Client: My target is an ATP-dependent DNA ligase from Bacillaceae: MFISPMLLQESTSPPEDYANVITELKLDGVRLIYSNVSGTPKLFTRHSLEVTHLFPEVTKVPLPKGIVLDGELISVNSQNKPDFPRLMERFRSDKVNTTIPIQYVAFDLLFYKGKQITQLPLIKRKTLLNEVIPTDTITVVTSQWVEGNSKTYFDVVKDYDLEGIIVKKPQSKYQAGKRSKDWLKIINYKYRMGKRSELVGKETGLLLYNQVGYKLQHMKFKTQKNREKLYEKYRQFLKNNIS

The starting minibinder is: MSEERREVVEDTLLFFFEILEEMGISDELALKIVRRAIEGYFRARRELGEDSSSDLAKDVALLYRFFKEAIRNYL

How does it sit?

Consultant: The structures, and every gain, loss or tie, are computed rather than measured. Binder helices 1 and 2 lay hydrophobic side chains against target Y234, F237, L238 and I242. Helix 1 also meets target M88 to R92, while helix 3 and the tail reach target loops at D28 and R46.

Client: Helix 1's E18 forms a salt bridge with target R92 and hydrogen bonds to K222 and N226. Does E18A send binding up, down or nowhere?

Consultant: Down, by prediction. The candidate cannot be placed reliably, so lost polar contacts are only a possible cause. The start remains the working design.

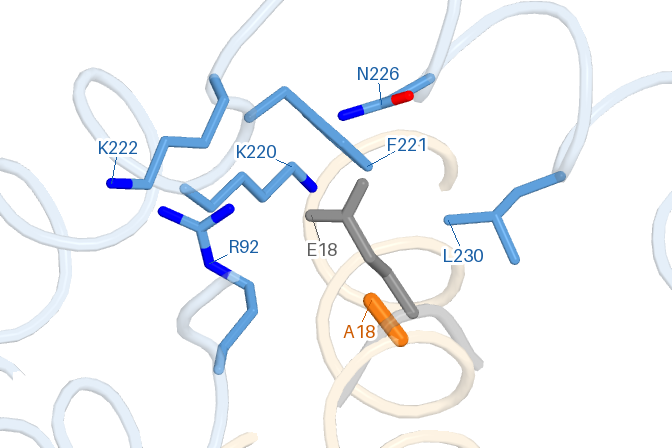
E18A near target R92, K222 and N226, with the old side chain gray, the new orange and target residues blue. Only one of the repeated predictions is pictured each time, with dashes for its possible hydrogen bonds; the discussion ignores those that don't recur across predictions.

Client: Helix 1's E22 touches target R92 and pairs with K222; helix 3's L62 grazes target Y209. A verdict on E22N/L62M?

Consultant: Improvement, predicted to be large. The binder shifts, N22 hydrogen bonds to the backbone of target F91 and R92, and M62 has no lasting contact. A short amide plausibly suits that backbone, though neither mutation is tested alone. Both carry forward.

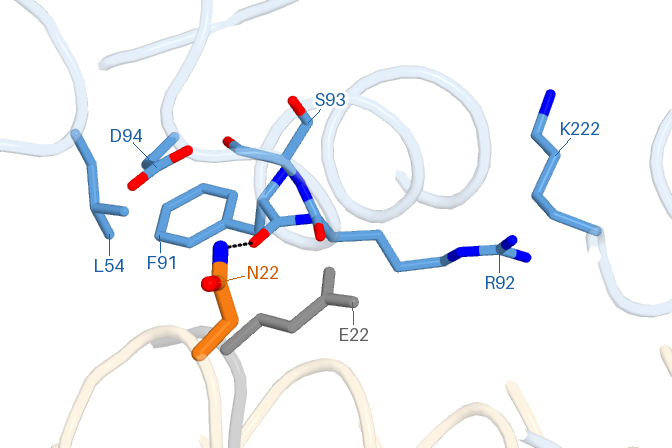
E22N beside target F91, R92 and K222.

Client: Helix 3's N73 brushes target H47. Does N73E help or harm?

Consultant: Neither, really, in the model. Glutamate stays just as peripheral, and is not kept.

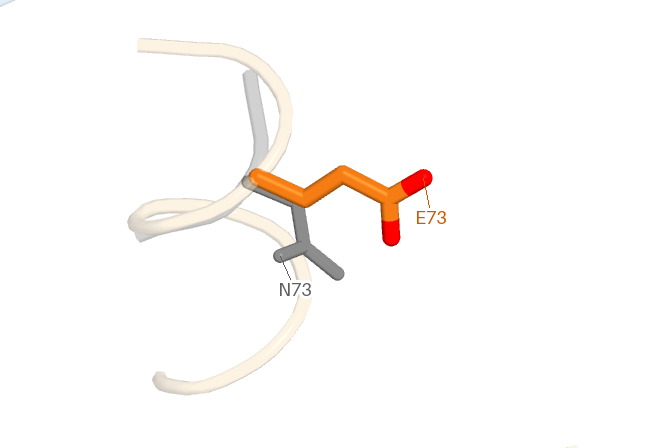
N73E, with no target residue close enough to draw.

Client: Terminal L75 hydrogen bonds through its backbone to target T45, R46 and H47. Up, down or flat for L75S?

Consultant: Predicted binding is sharply down. The binder shifts, and S75 holds only R46. Leucine's bulk may position the tail for those backbone bonds.

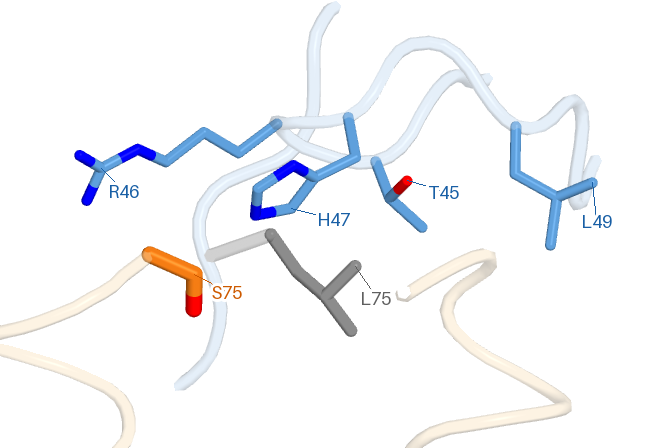
L75S beside target T45, R46 and H47.

Client: Helix 1's F17 rests against target Y234 and F237. F17Y?

Consultant: Decline, as modelled. Tyrosine keeps both partners, but binder E21 loses its packing against target Y234. The added hydroxyl may fit this patch poorly.

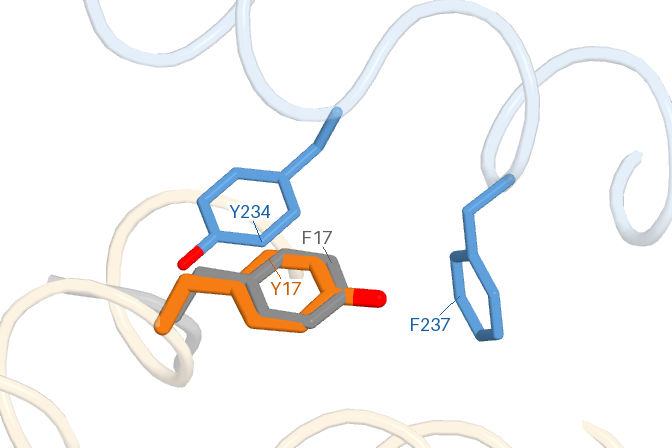
F17Y beside target Y234 and F237.

Client: At that same aromatic contact, does F17R help or harm?

Consultant: It harms predicted binding greatly. No dependable placement emerges; presumably a flexible, charged chain cannot replace a ring here.

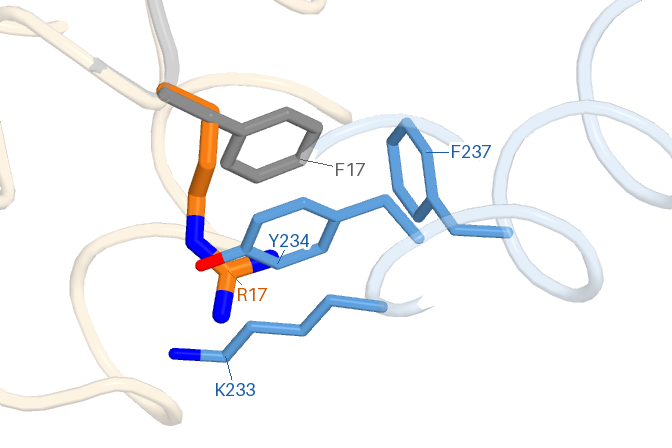
F17R laid onto the earlier design's pose, near target K233, Y234 and F237.

Client: Helix 1's F15 touches target F221, while helix 3's A57 has no regular partner. Which way does F15V/A57V move binding?

Consultant: Up, the predictions say. V15 meets target R92, M219 and F221, and V57 reaches target V212. Broader packing may explain it, with either valine responsible. This becomes the working design.

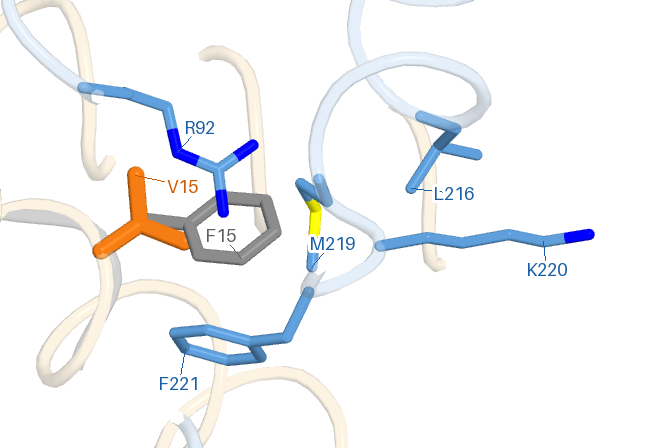
F15V among target R92, M219 and F221.

Client: Helix 1's V8 skims target M219. What is the consequence of V8K?

Consultant: Essentially none is predicted. Lysine merely brushes target Q217, suggesting an edge position. V8 stays.

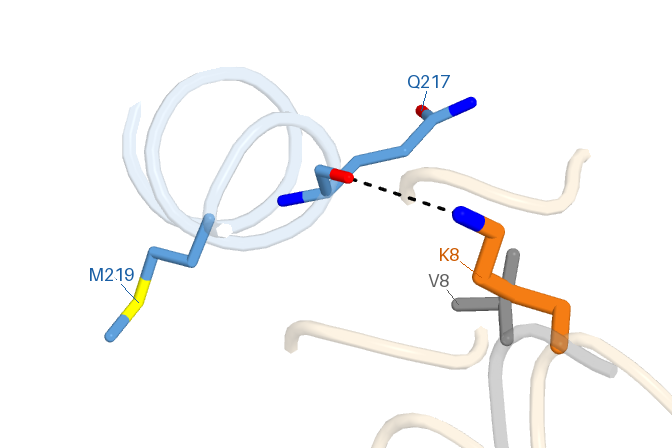
V8K near target Q217 and M219.

Client: Helix 3's V60 lies against target L216 and M219. Plainly, does V60Y help?

Consultant: It harms, in the model. Tyrosine keeps L216 but loses M219, and binder Y64 leaves target F84. The large ring may disturb neighboring packing.

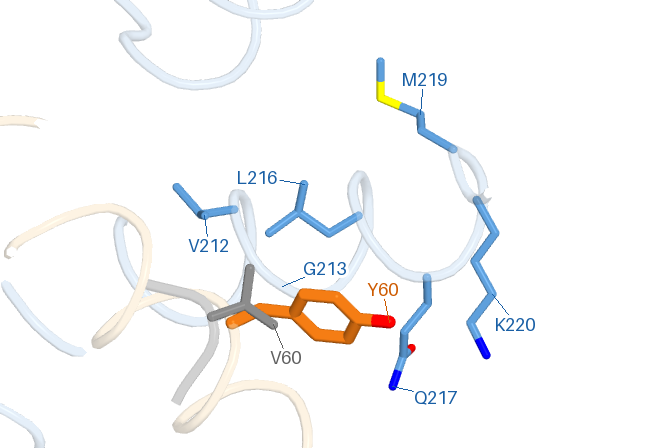
V60Y beside target L216 and M219.

Client: Helix 2's L48 lacks a stable contact, and V57 touches target V212. Up, down or flat for L48D/V57F?

Consultant: Flat, as computed. D48 forms a salt bridge with target R196, and F57 moves to target L206 and N210, while binder V60 loses target M219. Gains and losses may cancel; neither mutation is kept.

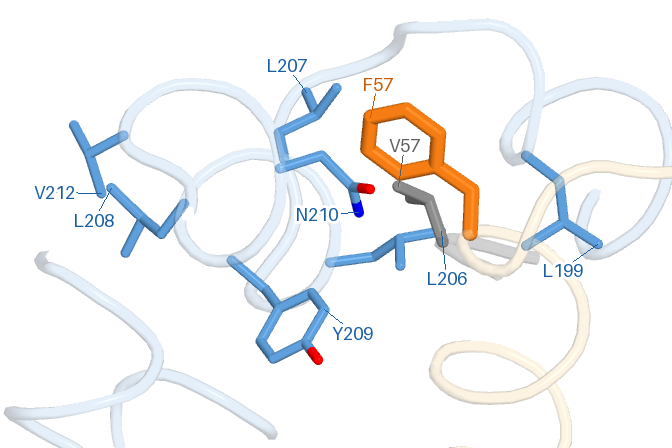
V57F near target L206, N210 and V212.

Client: Helix 3's Y64 covers target F84, P85 and M88, with V60 on target L216 and M219. Your word for V60I/Y64K?

Consultant: Decline, by prediction. I60 keeps both partners, but K64 leaves its patch for target M219. Lost aromatic packing is the likelier cause, though the mutations are not separated.

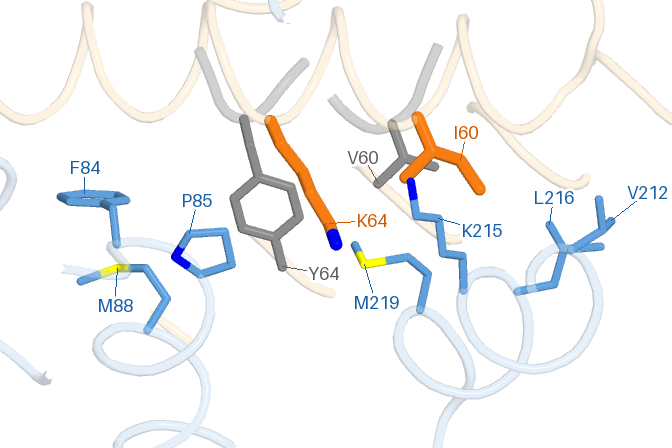
V60I/Y64K with target F84, P85, M88, L216 and M219.

Client: F17 and helix 2's L31 share target Y234 and F237. Help or harm from F17M/L31Y?

Consultant: Harm is predicted. Both replacements keep those partners, so the contacts offer no clear explanation, although binder V9 loses target I242.

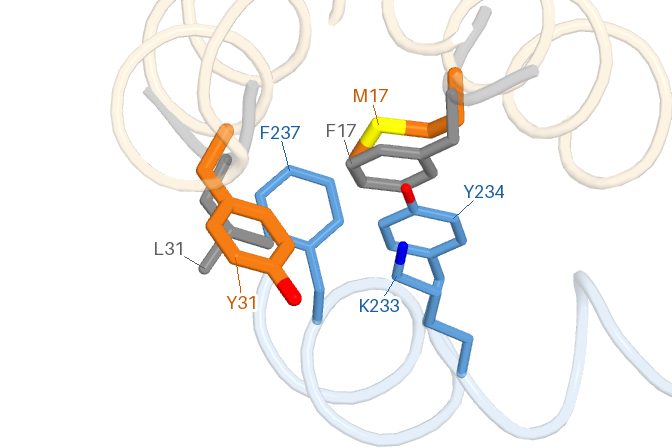
F17M/L31Y beside target Y234 and F237.

Client: Back at the unengaged L48, is L48S up, down or flat?

Consultant: Flat, in the model. Serine finds no lasting partner either, so L48 stays.

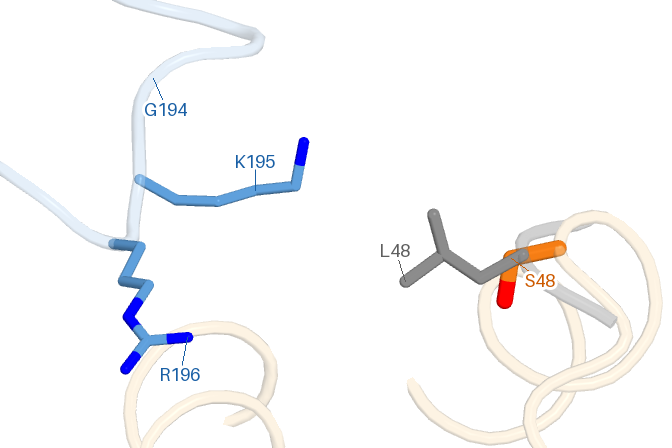
L48S near target G194, K195 and R196.

Client: Helix 3's R72 forms salt bridges with target D28 and E163, lies near K26, and bonds through its backbone to R46. A verdict on R72D?

Consultant: Improvement, as predicted. D72 gives up both bridges but keeps the bond to target R46. Removing a positive charge beside target K26 may outweigh the loss, though binder K68 now approaches that lysine. This becomes the working design.

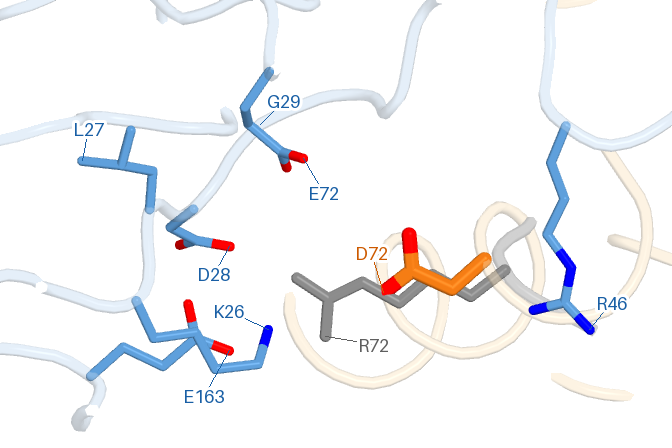
R72D among target K26, D28, R46 and E163.

Client: V15 now touches only target R92, and helix 3's A61 nothing consistently. Does V15S/A61V help or harm?

Consultant: Neither, by prediction. S15 still meets target R92 and V61 stays unengaged, suggesting tolerant positions. Neither carries forward.

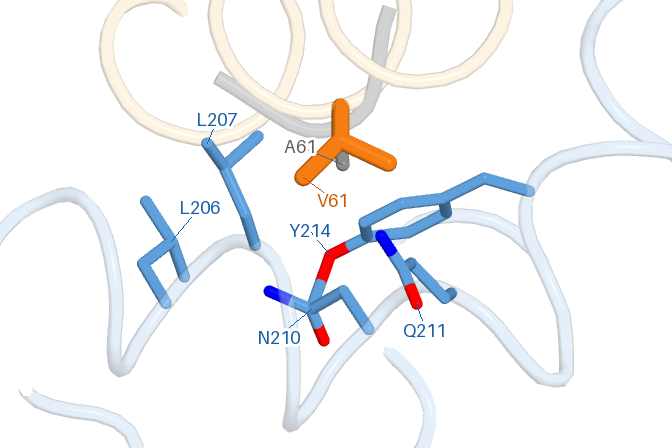
A61V near target L206, N210 and Y214.

Client: E18 pairs with target R92 and touches L230; helix 3's K58 pairs with target E198. Which way for E18S/K58E?

Consultant: Predicted binding is flat. S18 only grazes its neighbors, while E58 forms a salt bridge with target R192. That may compensate, or E18 may matter less than in the starting pose. The pair is not kept.

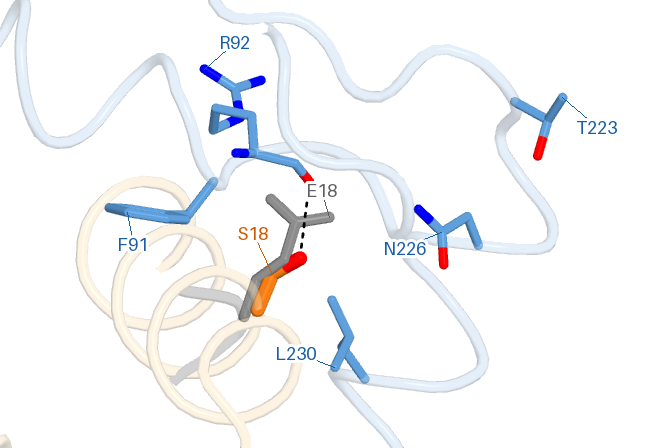
E18S near target F91, R92 and L230.

Client: Which candidate is best overall?

Consultant: The one carrying F15V/E22N/A57V/L62M/R72D, predicted to bind far better than the start, with a confidently modelled interface: MSEERREVVEDTLLVFFEILENMGISDELALKIVRRAIEGYFRARRELGEDSSSDLVKDVAMLYRFFKEAIDNYL

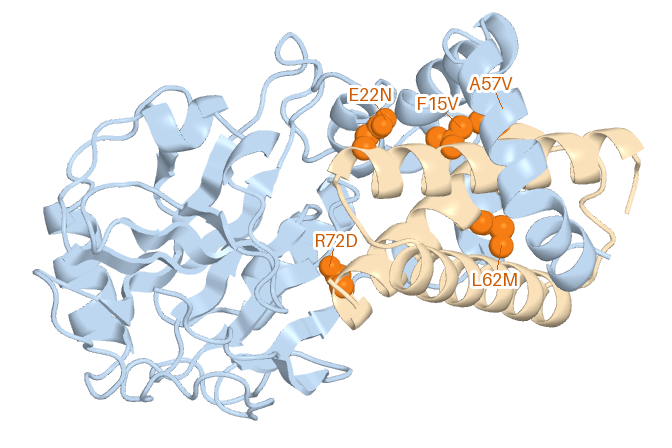
The final complex, target pale blue and binder pale orange, with side chains that differ from the start as orange spheres.

Client: What does this target want?

Consultant: The predictions favor hydrophobic binder residues L13, L14, F17 and L31 against the target helix bearing Y234, F237 and L238, and an aromatic Y64 over target F84, P85 and M88. They also favor leucine at the tail, aspartate over arginine at binder position 72, and, as parts of paired mutations, asparagine at 22 against the target backbone and valines at 15 and 57. Binder positions 8, 48 and 73 look tolerant.

On the binder, they argue against tyrosine and especially arginine at 17, serine at 75, tyrosine at 60, and the pairs V60I/Y64K and F17M/L31Y. Shortening E18 on its own calls for caution, and an extra salt bridge is no guarantee of better predicted binding.